# Design review of a minibinder against a Sulfolobaceae hydrogenase expression/formation protein

The target is a hydrogenase expression/formation protein from Sulfolobaceae.

Target sequence: MCWAVPAKVISIDSDVMATVDLGGNTFKKVAIGVENLNKGDYVMVHAGVIIAKLSKEEVIENIKFIADQIRETAEIEGEDPDKAVNEYMSIMSGVLKELEGESNGR

Starting binder sequence: NHYSPERVITGLRMILYFFNFLRDNPEEFGEKGERLIRRFKRVARRLASRYPDDEEIQEIAAAFQ

All structures and binding outcomes here are computed predictions, with no measurements behind them.

## Helices 1 and 3 near target N62 and W3

The first mutant carries T10Y in binder helix 1, and its predicted affinity is about that of the start. The threonine only grazes target N62, whereas the tyrosine hydrogen-bonds to it and lies against target M44. The binder shifts, its Y3 gaining a hydrogen bond to target D68 and its R7 losing a salt bridge to target E61. These changes may offset each other, and the start remains the running best.

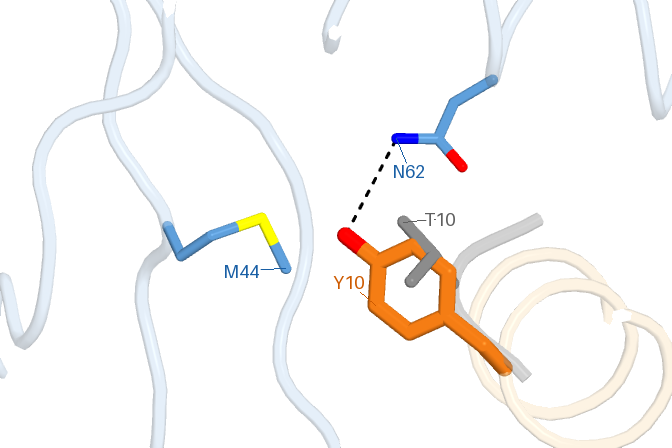
T10Y beside target M44 and N62, with the old side chain in gray, the new one in orange and target residues in blue. Here and below, any dashes link polar atoms that lie close in one sampled model; only those that persist from model to model count as bonds in the text.

T10I, at the same position, is predicted to make no real difference. Isoleucine skims target N62 much as threonine does, while binder R13 and L16 lose touch with target W3. Neither replacement improves on threonine, so T10 stays.

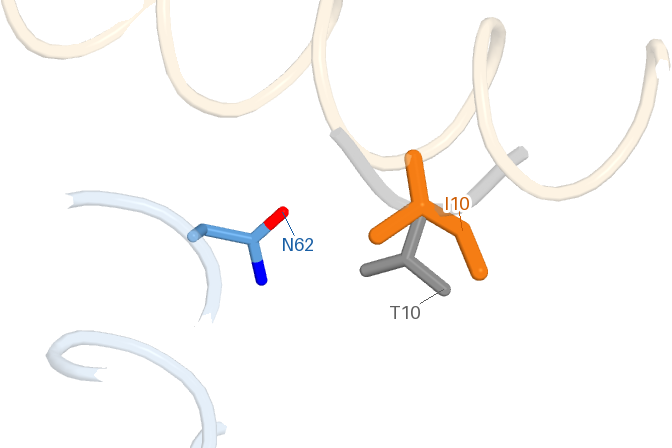
T10I next to target N62.

In helix 3, E59V also leaves predicted affinity level and is not kept. The glutamate has only a marginal contact with target W3, and valine finds no lasting partner, so there is probably little to lose here.

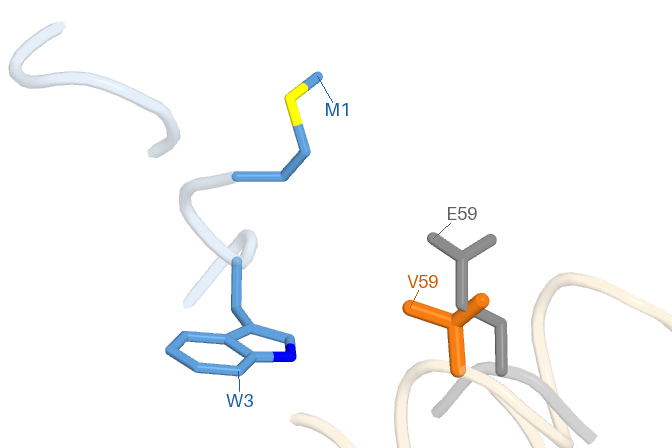
E59V with target M1 and W3.

N20Q, in helix 1, is predicted to be harmless but no help. Neither amide engages the target consistently, even with glutamine's extra reach, and N20 is retained.

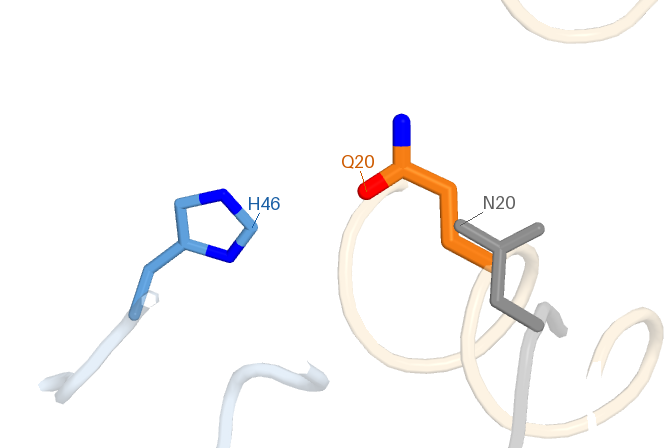
N20Q with target H46.

## The contact faces of helices 1 and 2

The next mutant pairs F21N in helix 1 with V43R in helix 2, and its predicted affinity is far lower. Beforehand, binder F21 has no stable contact, while V43 rests against target Q69 and I70. The mutant cannot be placed reliably on the target, so its contacts are unknown. Forcing a long, charged side chain into a snug valine site is a plausible cause, but neither mutation is tested alone. Both are dropped.

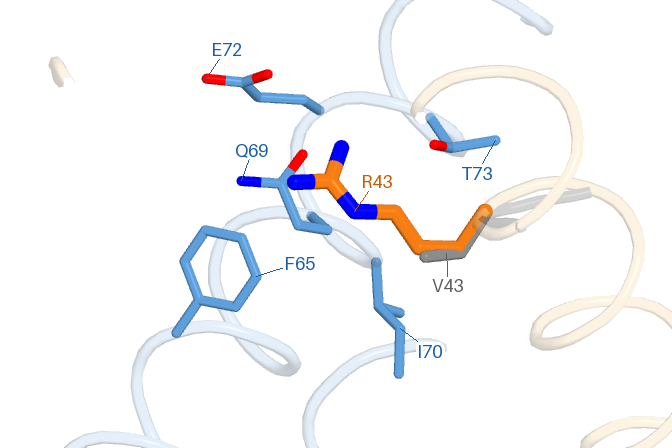
V43R, with the mutant laid onto the earlier design's pose, among target F65, Q69, I70, E72 and T73.

M14Y and F18M, both in helix 1, together give about the same predicted affinity as the running best. Tyrosine keeps the methionine's contacts with target P6 and N62 and adds target M44. At position 18, phenylalanine's packing against target M92 gives way to a faint touch on target L22 and M92. A gain at one site could be masking a loss at the other, and the pair is not carried forward.

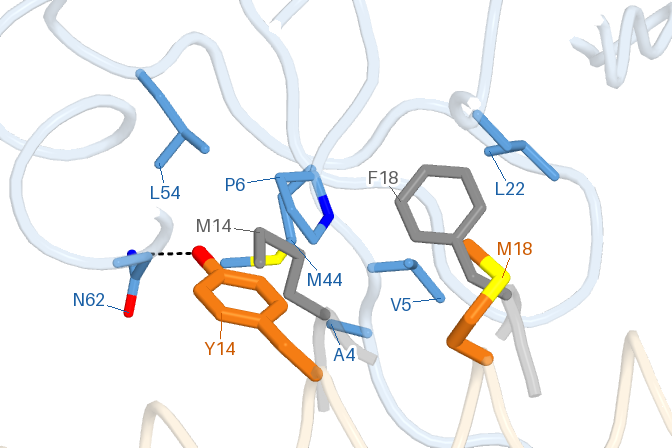
M14Y and F18M with target residues including P6, L22, M44 and N62.

Y17M is predicted to be neutral. The tyrosine lies against target V5 and L22, while methionine, in a shifted pose, meets target P6, Y42 and L54. Binder F18 and F21 pick up target I66 and V95 respectively, but binder R13 and L16 leave target W3. This looks like an even trade of packing surfaces, and Y17 stays.

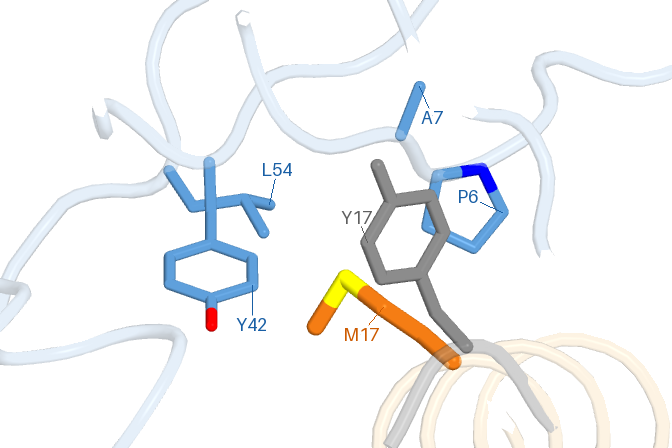
Y17M near target P6, A7, Y42 and L54, with the old binder laid onto the new pose.

## Helix 1, from the target's glycine loop to its N-terminus

With D24A, at the end of helix 1, predicted affinity is far higher. The aspartate has no settled contact, whereas alanine sits against target G24. Nearby, binder N20 reaches target G23 and binder Y17 gains target K8 and Y42, although binder R7 loses its salt bridge to target E61. A glycine loop offers mostly backbone, which a methyl group can probably approach more easily than a charged, strongly hydrated carboxylate. This mutant becomes the running best.

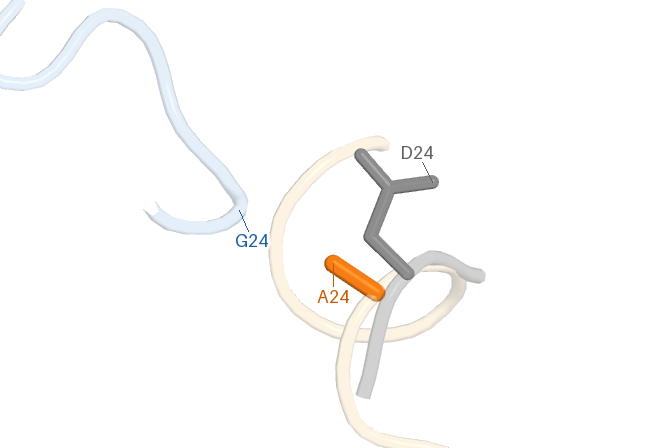
D24A at target G24, with the old binder laid onto the new pose.

On that background, R7M is predicted to be harmful. Arginine hydrogen-bonds to target N62 and leans on target F65. Methionine touches target E61 and F65 but does not replace the hydrogen bond, and binder M14 and Y17 lose contact with target V59 and P6 respectively. The polar tip of R7 may help hold the helix in register, and it is retained.

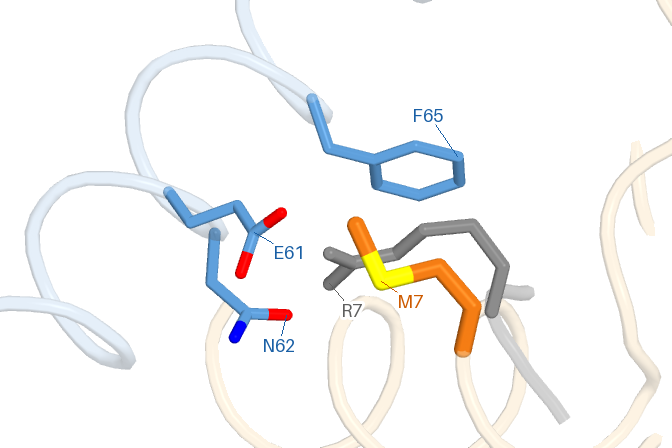
R7M with target E61, N62 and F65.

Predicted affinity is also lower for F18N, which is set aside. The phenylalanine ring nestles against target Y42, M92 and V95, while asparagine only brushes target Y88 and M92. Binder Y17 also loses target K8 and Y42. A short polar amide seems a poor match for this hydrophobic patch, and new salt bridges elsewhere do not compensate.

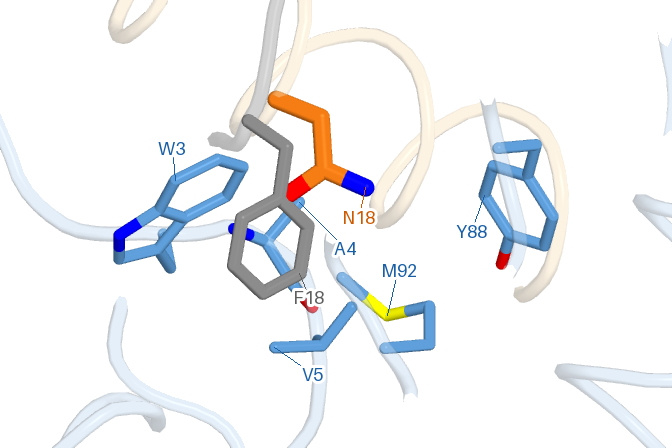
F18N with target W3, A4, V5, Y88 and M92, the old binder laid onto the new pose.

The combination of I15A and F21R is predicted to be helpful. Alanine keeps the isoleucine's contact with target I66, which binder F40 now reaches too. Where phenylalanine merely skirts target G23 and G24, arginine settles against G23 and forms a backbone-to-backbone hydrogen bond with it, despite the like charge of target K8 nearby. That bond needs no particular side chain, so closer seating may matter more than charge. Neither mutation can be credited alone, and both join the running best.

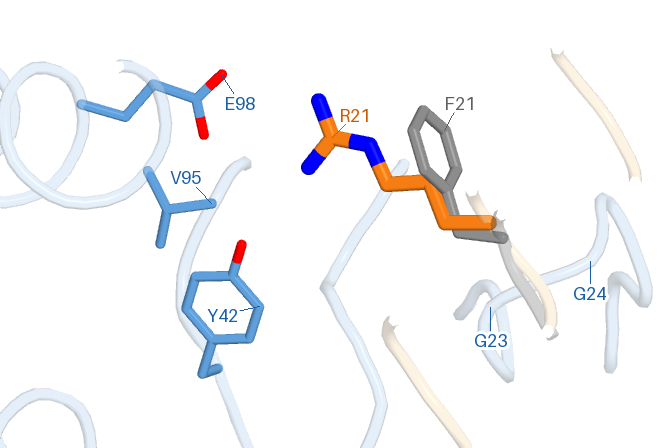
F21R with target G23, G24, Y42, V95 and E98.

R13K gives higher predicted affinity and is carried forward. Both side chains touch target P6 and donate a hydrogen bond to the backbone of target A4. Lysine also lies against target W3, which gains a hydrogen bond from binder E59. The slimmer lysine may let the tryptophan fit better while preserving the polar anchor.

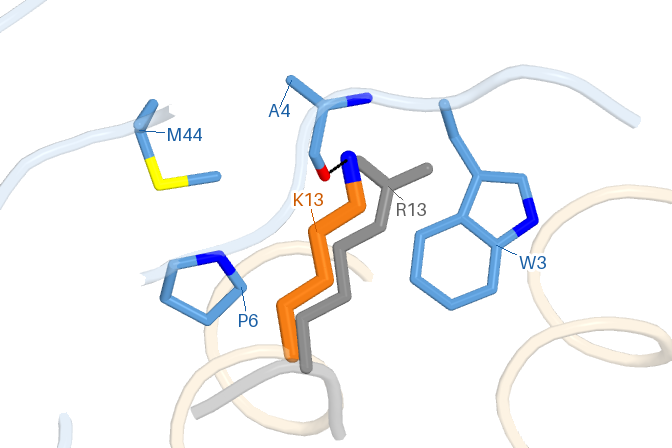
R13K among target W3, A4, P6 and M44.

## The acidic rim of the target

K32Q, in helix 2, has no appreciable effect on predicted affinity and is not adopted. Glutamine keeps the lysine's packing against target E87 and I91 but lacks its hydrogen bond to target S90, which suggests that this bond contributes little.

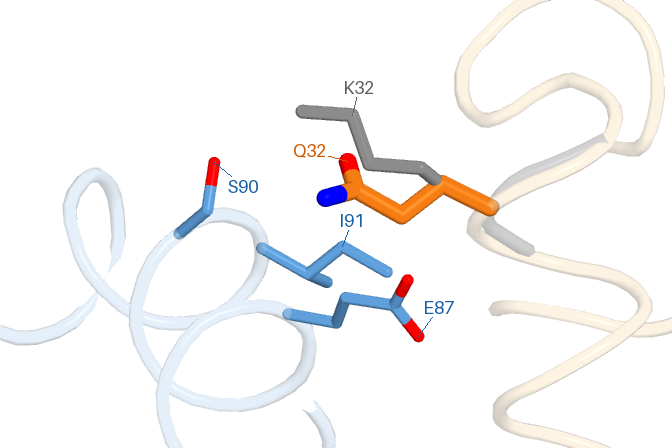
K32Q with target E87, S90 and I91.

At the binder's N-terminus, N1R is predicted to be neutral. Either residue hydrogen-bonds to target E72 through its own backbone, which may explain why the added charge brings nothing. N1 remains.

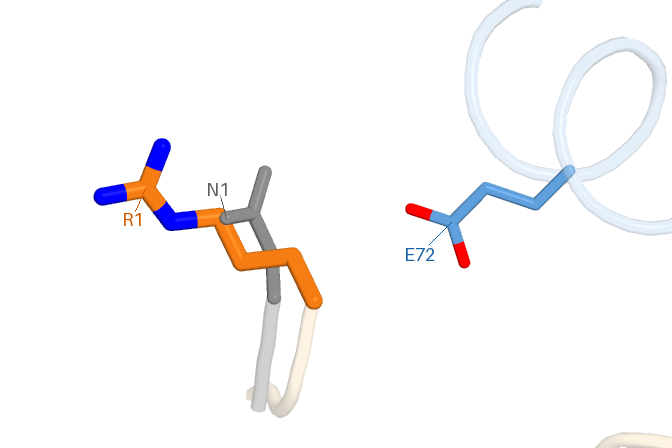
N1R beside target E72.

## Aromatic contacts and the edge of the glycine loop

When L16V and Y17R are made together in helix 1, predicted affinity is lower. The shorter valine loses the leucine's contact with target W3. Arginine covers much of the tyrosine's site, including target P6, A7, L22, G23 and Y42, but not target K8, whose charge it shares. Binder K13 also loses its hydrogen bond to target A4. Lost packing, charge repulsion or both could be responsible, and neither mutation is kept.

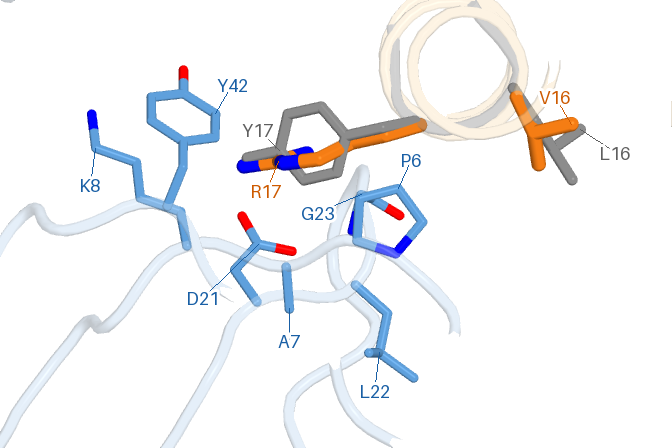
L16V and Y17R with target residues including P6, K8, L22 and Y42.

Y3F, in the binder's opening loop, is predicted to be harmless, though it does not displace the running best. Both rings rest on target F65, so the hydroxyl appears dispensable.

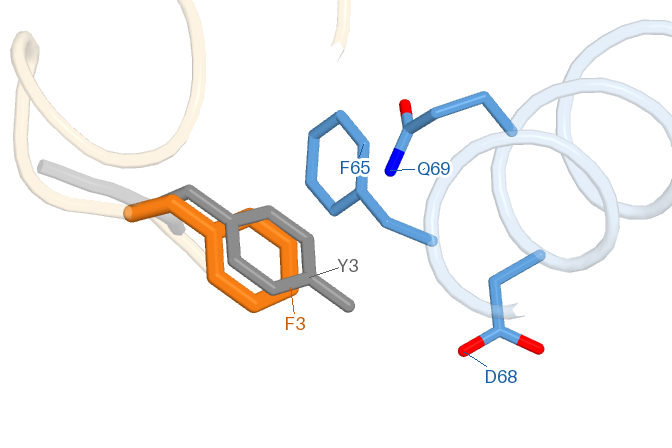
Y3F near target F65, D68 and Q69.

Predicted affinity holds steady with I60L in helix 3. Isoleucine touches target W3 and leucine makes no persistent contact, so this part of the packing around the tryptophan seems to count for little. I60 is left in place.

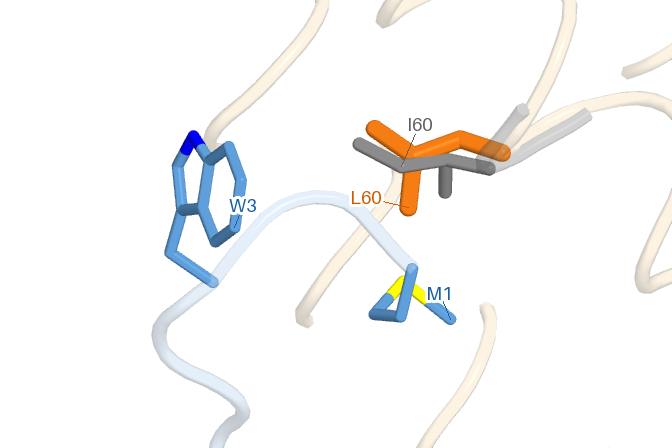
I60L with target M1 and W3.

R21E reverses a charge in helix 1, and predicted affinity is about the same. The arginine's backbone hydrogen bond with target G23 gives way to packing on G23 and a hydrogen bond to the backbone of target G24. Glutamate also sits near the like charge of target D21. The position appears not to need a positive charge, but with no gain, R21 stays.

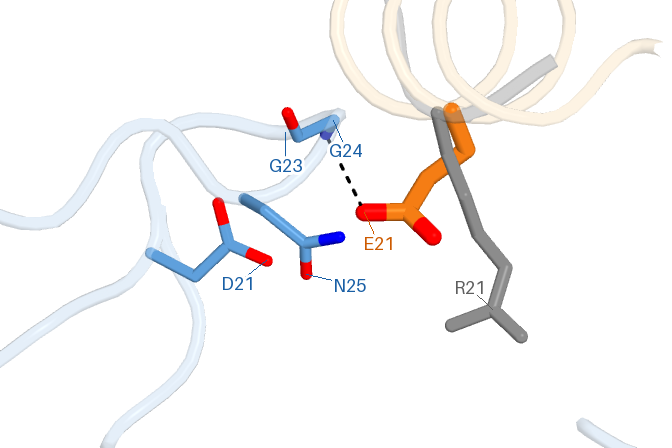
R21E beside target D21, G23, G24 and N25.

Y17F is predicted to be neither helpful nor harmful, and it is not taken up. Phenylalanine reproduces the tyrosine's contacts with target P6, A7, K8, L22, G23 and Y42, suggesting that the ring supplies the fit with little help from the hydroxyl.

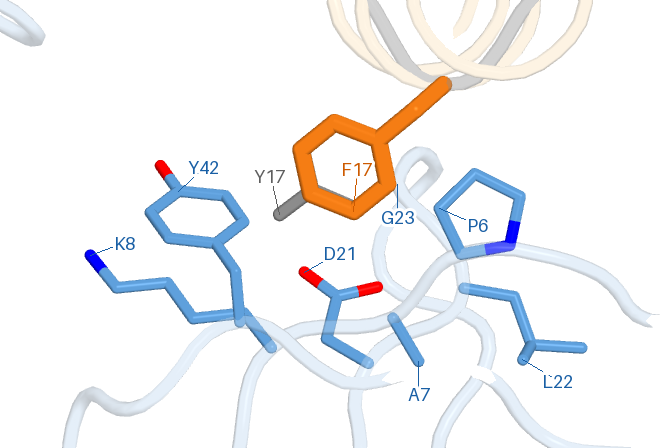
Y17F among target residues including P6, A7, K8, L22, G23 and Y42.

## The whole interface

The best design overall carries R13K, I15A, F21R and D24A. Its predicted affinity is far higher than that of the start, and its interface is modelled with confidence.

Final binder sequence: NHYSPERVITGLKMALYFFNRLRANPEEFGEKGERLIRRFKRVARRLASRYPDDEEIQEIAAAFQ

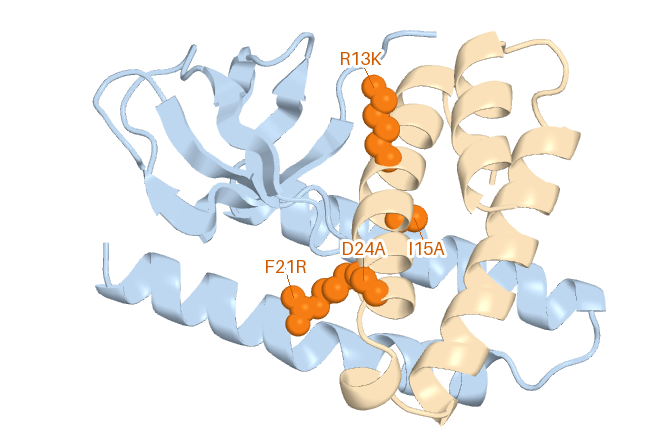
The final complex, with the target in pale blue, the binder in pale orange and side chains that differ from the start as orange spheres.

The predictions favor a binder whose helix 1 lies close to the target's G23 and G24 loop, with alanine in place of aspartate at binder position 24 giving the clearest gain. Along that helix they favor arginine at 7 to hydrogen-bond with target N62, lysine at 13 against target W3 and A4, and a large hydrophobic side chain at 18 against target M92 and V95. Binder A15 and R21 are favored as a pair, although 21 accepts either charge. Position 17 takes tyrosine or phenylalanine, and methionine is tolerated in the starting design.

In the modelled helix 2, binder L36, F40 and V43 cover target I66, I70, Y88 and I91, while binder R35, R39, R42, R46 and R50 pair with target E72, E77, E79 and E87. This points to a hydrophobic strip edged with positive charge, though none of these positions is tested alone.

The predictions argue against a small polar residue at binder position 18, methionine at 7, and the pairs L16V with Y17R and, above all, F21N with V43R. The substitutions tried at binder positions 1, 3, 10, 20, 32, 59 and 60 are predicted to be tolerated without improving affinity.